The chemical problem at this site was how to grip a helix covered in charges of both signs. On the target, a universal stress protein from Solirubrobacter, acidic and basic side chains lay interspersed with histidines, leaving little nonpolar surface. The binder was an antibody Fv. All structures and binding outcomes described here were computed rather than measured.

Target sequence: MNAIVIGTDGSPGAEAAIQKVLELVRGTGATVHLVCAYPGRSALERIGMTGKSDPVDLRGVAHDVVSRDEHRFDDAGLKVEKHVRAGDPAHTILDVADEQHADLIVVGAGGTPGHRRLMLGGVAGKLAHNAQTSLLIVHPS

Starting design: VH: DVQLQESGPSLVKPSQTLSLTCSVTGDSDDDSPWSWIRKFPGNRLEYMGYVYGSGKAYYNPSLKSRISITRDTSKNQYYLDLNSVTTEDTATYYCANWKLDYWGQGTLVTVSA VL: DIVLTQSPATLSVTPGNSVSLSCRASQSVDEELHWYQQKSHESPRLLIKYADLLESGIPSRFRGRGRGTRFRLSINSVETEDFGMYFCQQSHSKNMTFGGGTKLEIK

In silico complex, binder last:
Amino acid sequence: MNAIVIGTDGSPGAEAAIQKVLELVRGTGATVHLVCAYPGRSALERIGMTGKSDPVDLRGVAHDVVSRDEHRFDDAGLKVEKHVRAGDPAHTILDVADEQHADLIVVGAGGTPGHRRLMLGGVAGKLAHNAQTSLLIVHPS
Amino acid sequence: DVQLQESGPSLVKPSQTLSLTCSVTGDSDDDSPWSWIRKFPGNRLEYMGYVYGSGKAYYNPSLKSRISITRDTSKNQYYLDLNSVTTEDTATYYCANWKLDYWGQGTLVTVSA
Amino acid sequence: DIVLTQSPATLSVTPGNSVSLSCRASQSVDEELHWYQQKSHESPRLLIKYADLLESGIPSRFRGRGRGTRFRLSINSVETEDFGMYFCQQSHSKNMTFGGGTKLEIK
């Protein structure tokens, strides 16, 4: 096992996914790829988030999410790479998995709040229908 | 609002251990790492390391043999110990959150015989 | 270590004029480059995060840009409260590093 991709959005489901990977990766030599997608300007316009008030900068939020998650793997001494991209979360996760020749994609089960504007919700279902790579969906206990 | 205040001695003798405390009030995120940074005379900043909520720490490799960063969650305090100091460790010491957007006021520590 | 080189070391400007400060990284930091202001006897204050994102409460006359190894901080119509030290900082690696600083002073 060489490469594992984790989709994350700072939610309890993403936390469970990270914890599961920490349990599985110990001793494997794999590289962990943390992926957080954020909606681009046109996606924000479609959901009405670009009003007159200063919107939350979701690119910065996505960077904060993956950087915080990276520290979790630093405690385990694992090699970690961060991926922050504008786009659909499922598409972004699949792109990174293909680029990195991932052996496994890991995500949390949907429906639990996180940074909702990062749009990770429902991603597990989309990945289950579209992934060519082994997929692990982690349910919080 | 998060507020940070460094405290500790302002003068330390060579070969001793420099020990500082960061007191944090208004903290809303107990799992986030907290950092120590120092500024040398001549305006050079050095990132020293951080400690997680779990108590695990990361250290700048240049300090790894001499540094310890710890925490007491019941007091919401973070500690820096720097062993075997020399005059080259004279600096203003800051604590900050992991994103470095909240900084303490800094405390000048002079290492002198 | 990723070395950040700031230039110029000192920049003299008359209030009302605009300036641009440079930060170069020894290797790519993607967009994980941040800018701080430090006035005399104060702690550093975050101005710009992730190359171009203005921190809350910072005046819009500050603007960042760049990616990879080349970054700039611009201040349009410098005000008297803007004089002081400016530092860039990278968070691309765990061993975060700061630039050597640019002193902005009154001409």

Binder residues carry H: (heavy chain) or L: (light chain), and unprefixed residues belong to the target. Numbering is sequential along each chain. Initially, the light chain faced R59, H63, D64 and the strand residue K82, while the heavy chain mainly covered D64 to D75. Each variant was built on, and compared with, the best design so far, called the incumbent.

Upon mutations L:E32R in CDR-L1 and L:L53T in CDR-L2, the complex was predicted to form less readily. The glutamate had paired with K82, and the leucine had rested against D57 and R59. The Fv now docked differently, with the arginine at D98, N130 and Q132 and the threonine on H91. Placing a positive charge opposite K82 may have disfavored the original pose.

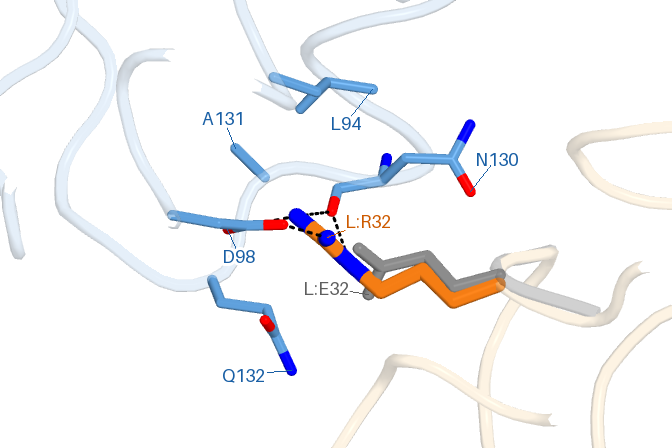
L:E32R near D98, N130 and Q132, with the old binder laid onto the new pose, the old side chain gray, the new one orange and target residues blue. In every panel, a dashed line is a polar contact in that particular model; only those that persist from model to model count as bonds in the text.

Introducing L:E31S into CDR-L1 lowered the predicted affinity. The glutamate had lain against R59 and H63, forming a salt bridge with the first and a hydrogen bond with the second. Serine hardly reached either, suggesting that the position needed length and negative charge.

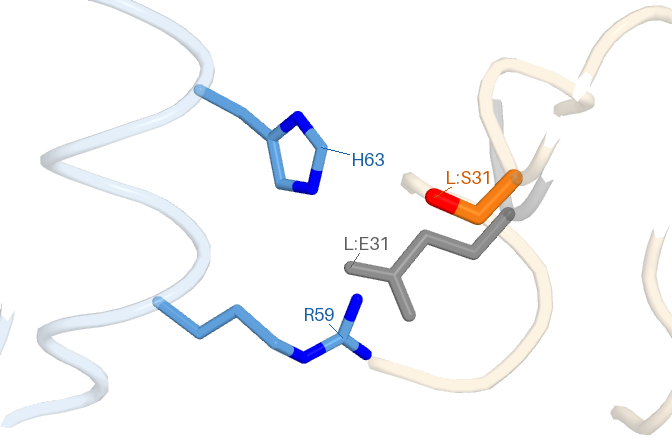
L:E31S with target R59 and H63.

The effect of H:Y52L in CDR-H2 and L:K94R in CDR-L3 on modelled binding was roughly neutral. Leucine kept the tyrosine's contact with H71 but gave up its hydrogen bond to that residue's backbone and its contact with D75. Arginine preserved the lysine's salt bridge to D74. The starting design remained the incumbent.

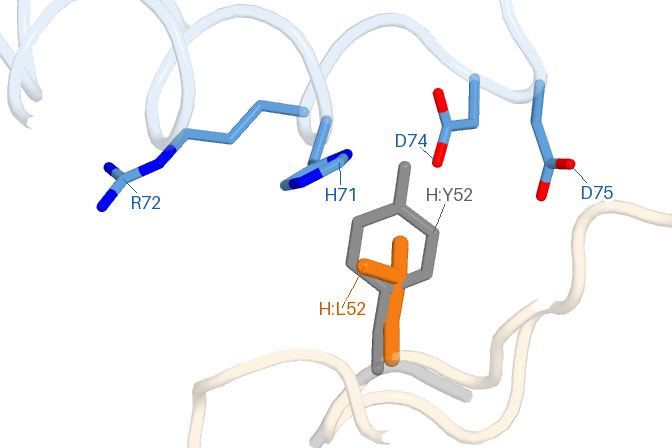
H:Y52L with target H71, D74 and D75.

The H:Y50R and L:Y50R substitutions, one in each CDR2, greatly reduced the expected affinity. H:Y50 had hydrogen-bonded to H71 and D74, whereas its replacement only grazed D74. L:Y50 had covered G60 and H63 and hydrogen-bonded to D64. Arginine there retained H63 and formed a salt bridge with D64, so added charge pairing evidently did not compensate for removing both rings.

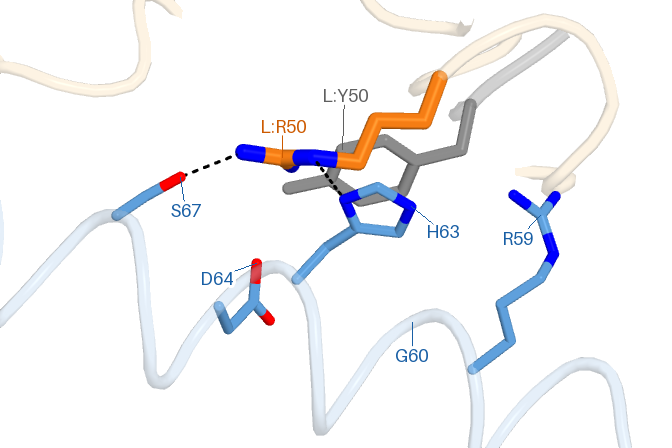
L:Y50R with target R59, G60, H63 and D64.

Upon mutations L:E32F and L:L53I, the modelled complex formed more readily. Phenylalanine traded the K82 salt bridge for packing against H63, V66 and K82, while isoleucine kept R59 and touched V56 in place of D57. Covering this small nonpolar patch around V66 was a plausible source of the gain, although neither mutation was tested alone. Both entered the incumbent.

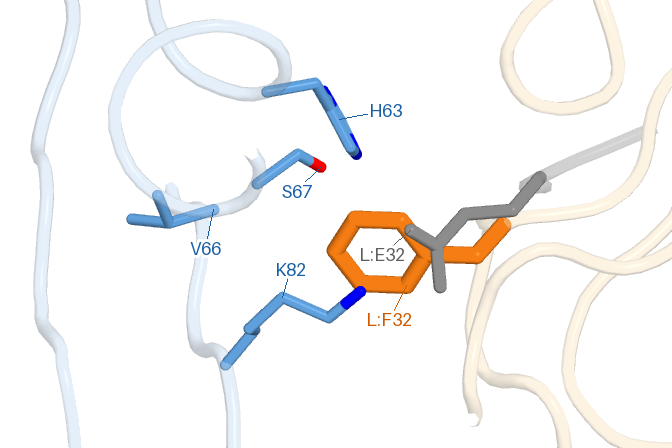
L:E32F with target H63, V66 and K82.

Introducing H:Y52D and L:Y50R lowered the computed affinity. Aspartate still contacted H71, as the tyrosine had, but the pose shifted. The arginine paired with D57, abandoning the tyrosine's contacts with H63 and D64. The H:D29 salt bridge to R68 and the H:Y50 hydrogen bond to D74 also disappeared.

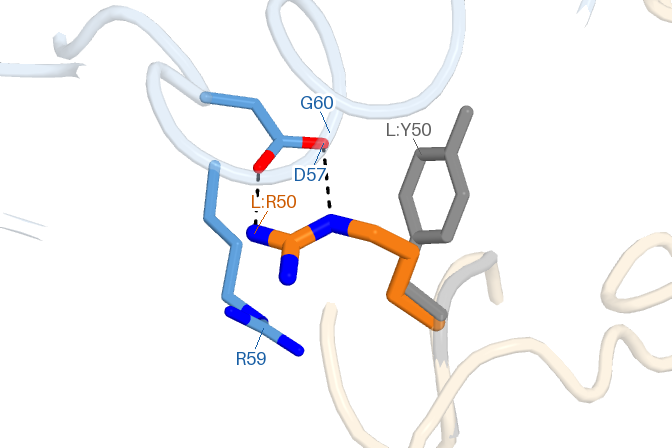
L:Y50R with target D57, R59 and G60, the old binder laid onto the new pose.

The effect of L:H92K in CDR-L3 on predicted binding was positive. Histidine had only brushed E70, E81 and K82, whereas the longer, positively charged lysine formed a salt bridge with E81. L:K94 also gained contact with E70. A positive charge apparently suited this acidic edge of the site, and the mutation was carried forward.

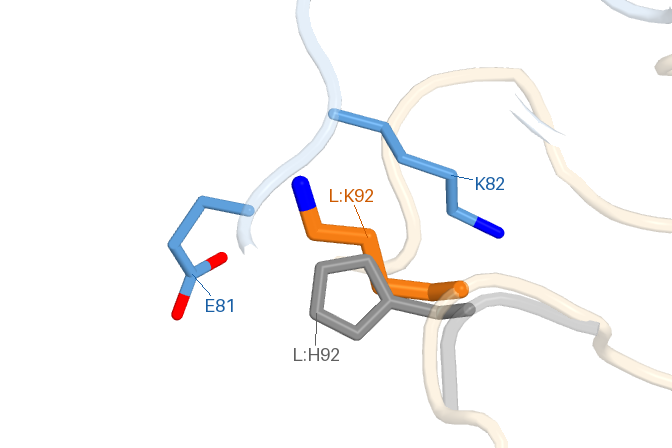
L:H92K with target E81 and K82.

The H:Y58R substitution in CDR-H2, together with L:K94R, enhanced the predicted affinity. The tyrosine had scarcely reached D74, but H:R58 bound both its carboxylate and its backbone. L:R94 kept the lysine's salt bridge to D74 and added one to E70, despite sitting near the like charge of K82. H:Y52 gained a hydrogen bond to D74, while H:Y50 lost H71. The broad guanidinium groups probably suited these clustered acids, though their separate contributions were unresolved. Both joined the incumbent.

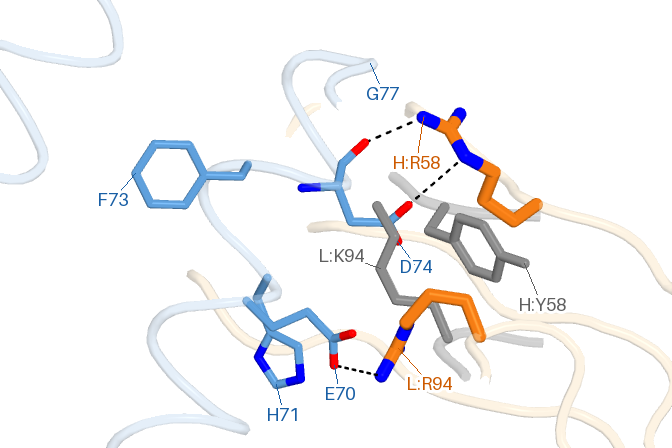
L:K94R and H:Y58R with target E70, H71 and D74.

Upon mutation L:Y50L, the complex was predicted to form far less readily. Leucine retained contact with H63 and the backbone hydrogen bond to R59, but lost the tyrosine's packing and hydrogen bond at D64. Nearby, L:E31 lost H63 and L:F32 exchanged V66 for V84. The tyrosine thus seemed to anchor the helix and help position neighboring contacts.

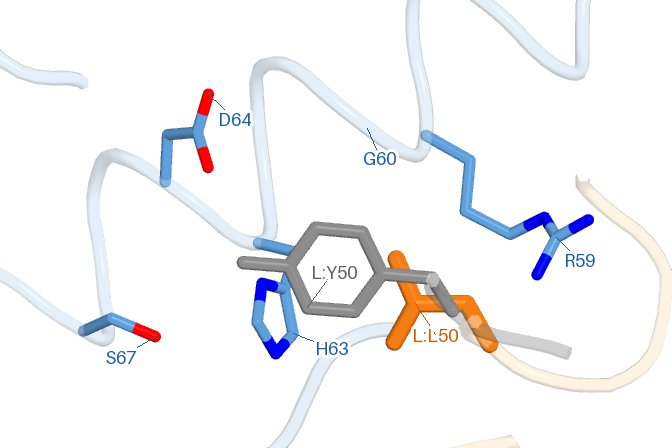
L:Y50L with target R59, H63 and D64.

Introducing H:D29S in CDR-H1 and L:Y50Q lowered the expected affinity. Serine found no lasting partner in place of the aspartate's salt bridge to R68. Glutamine, although polar, stayed on R59 and H63 without reproducing the tyrosine's bond to D64, and H:K99 in CDR-H3 lost its D64 salt bridge too. Either mutation could have contributed.

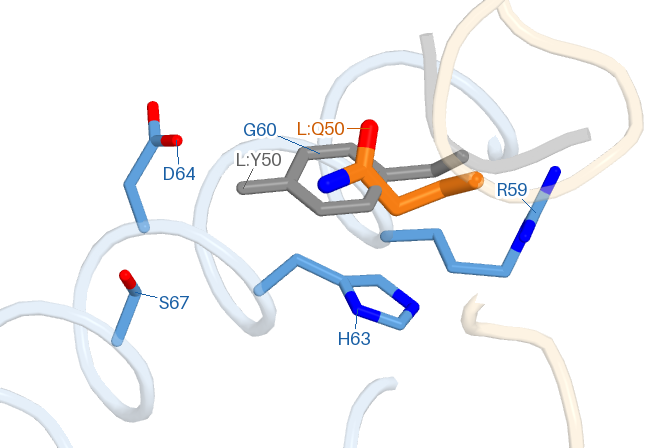
L:Y50Q with target R59, H63 and D64.

The effect of L:F32M and L:Y50F on computed binding was strongly negative. Methionine kept H63 and K82 but missed V66. Phenylalanine preserved the ring at L:50 yet lost D64, consistent with a role for the tyrosine hydroxyl. Hydrogen bonds from L:S91 and L:K92 to K82 vanished as well, so the cost could not be assigned to the hydroxyl alone.

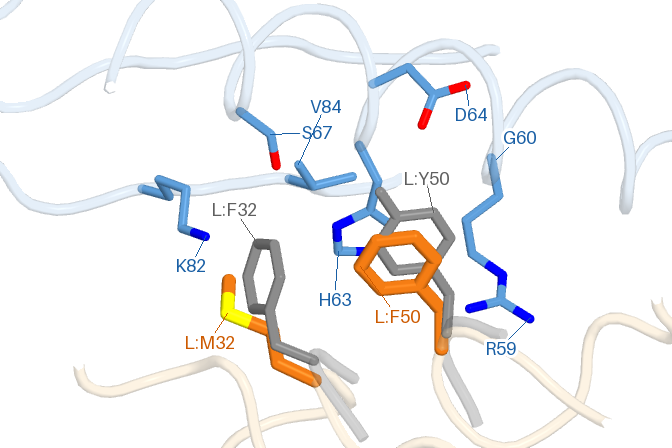
L:Y50F and L:F32M with target H63, D64 and K82.

The L:S91R substitution in CDR-L3 was about neutral with respect to predicted affinity. Both serine and arginine bonded to K82 through their backbone, and the new side chain found no partner, which probably explained the tolerance. Elsewhere, L:K92 gained a backbone bond to K82 and H:R58 lost its bond to the D74 backbone. The incumbent kept serine.

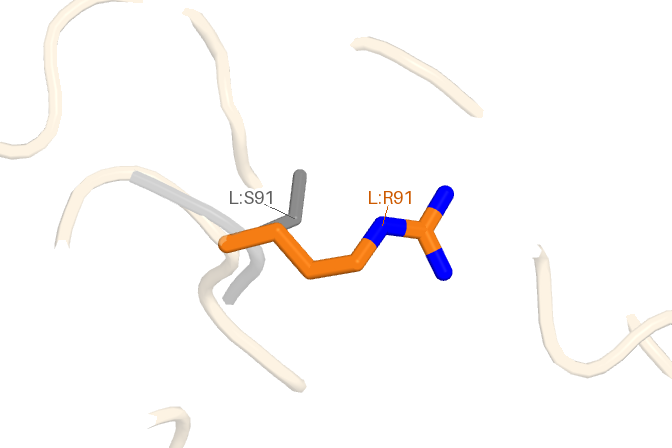
L:S91R, with no target residue close enough to be drawn.

Upon mutations L:F32Y and L:Y50Q, the modelled complex formed much less readily. Tyrosine at L:32 retained H63 and K82 but lost V66, and glutamine kept H63 while losing D64 and R59. The added hydroxyl may have fitted the nonpolar patch poorly, but V66 contact had also disappeared in the earlier L:Y50Q variant, where L:F32 was intact.

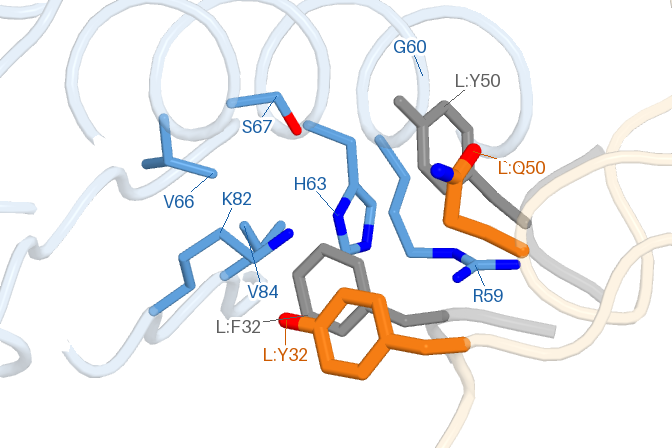
L:F32Y and L:Y50Q with target R59, H63, V66 and K82.

Introducing H:Y52T and L:Y50N sharply lowered the predicted affinity. H:Y52 had spanned H71, D74 and D75, while the small threonine made only a glancing contact with D74. Asparagine retained R59 and H63 but lost D64. H:R58 and H:S54 also released D74 and D75, respectively, suggesting a weakened hold at both ends of the helix.

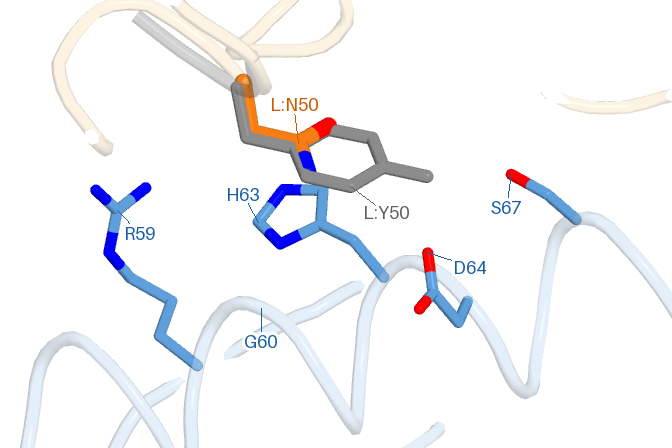
L:Y50N with target R59, H63 and D64.

The effect of H:Y52L and L:Y50W on expected binding was strongly negative. Leucine touched H71 and D74 but lacked the tyrosine's hydrogen bond, and H:R58 and H:S54 again lost their acidic partners. Tryptophan kept R59 and H63 without engaging D64, so a larger ring did not appear to stand in for tyrosine.

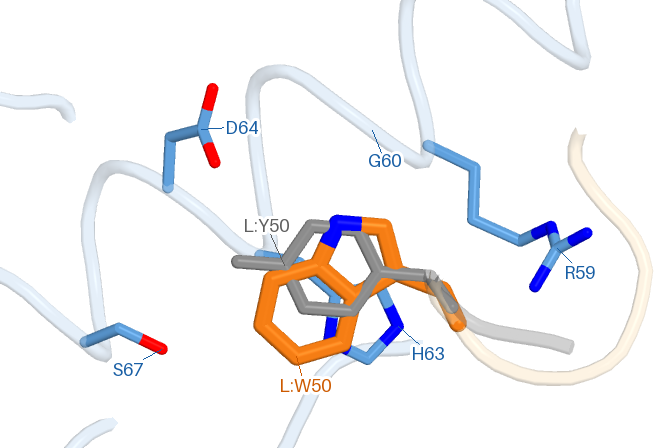
L:Y50W with target R59, H63 and D64.

The best design overall carried L:E32F, L:L53I, L:H92K, H:Y58R and L:K94R. It was predicted to bind far better than the starting design, with a confidently modelled interface. In that model, L:K92 hydrogen-bonded to the K82 backbone, and its earlier E81 salt bridge was not evident.

Final design: VH: DVQLQESGPSLVKPSQTLSLTCSVTGDSDDDSPWSWIRKFPGNRLEYMGYVYGSGKARYNPSLKSRISITRDTSKNQYYLDLNSVTTEDTATYYCANWKLDYWGQGTLVTVSA VL: DIVLTQSPATLSVTPGNSVSLSCRASQSVDEFLHWYQQKSHESPRLLIKYADILESGIPSRFRGRGRGTRFRLSINSVETEDFGMYFCQQSKSRNMTFGGGTKLEIK

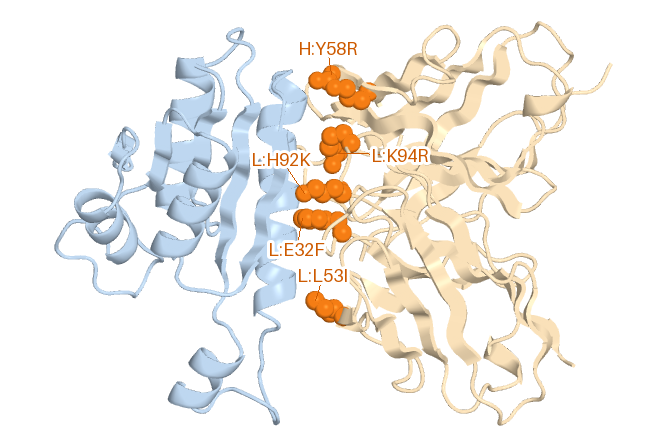
The whole final complex, with the target pale blue, the binder pale orange and side chains that differ from the start shown as orange spheres.

For this target, the predictions favored tyrosine at L:50, lying on H63 and hydrogen-bonding to D64, with phenylalanine at L:32 covering V66. They favored acids opposite the target's arginines: L:E31 and L:D52 at R59, and H:D29 at R68. Basic residues suited the acidic parts, with H:K99 at D64, H:R58 and L:R94 around D74 and E70, and lysine at L:92 near E81. H:Y50, H:Y52 and H:W98 provided aromatic coverage from S67 to D75, and L:I53 lay against R59, although most of these positions were never varied alone. The predictions argued against shortening L:E31 to serine, against arginine at L:32 (tested only with L:L53T), and above all against replacing L:Y50, since every variant that did so was expected to bind less well.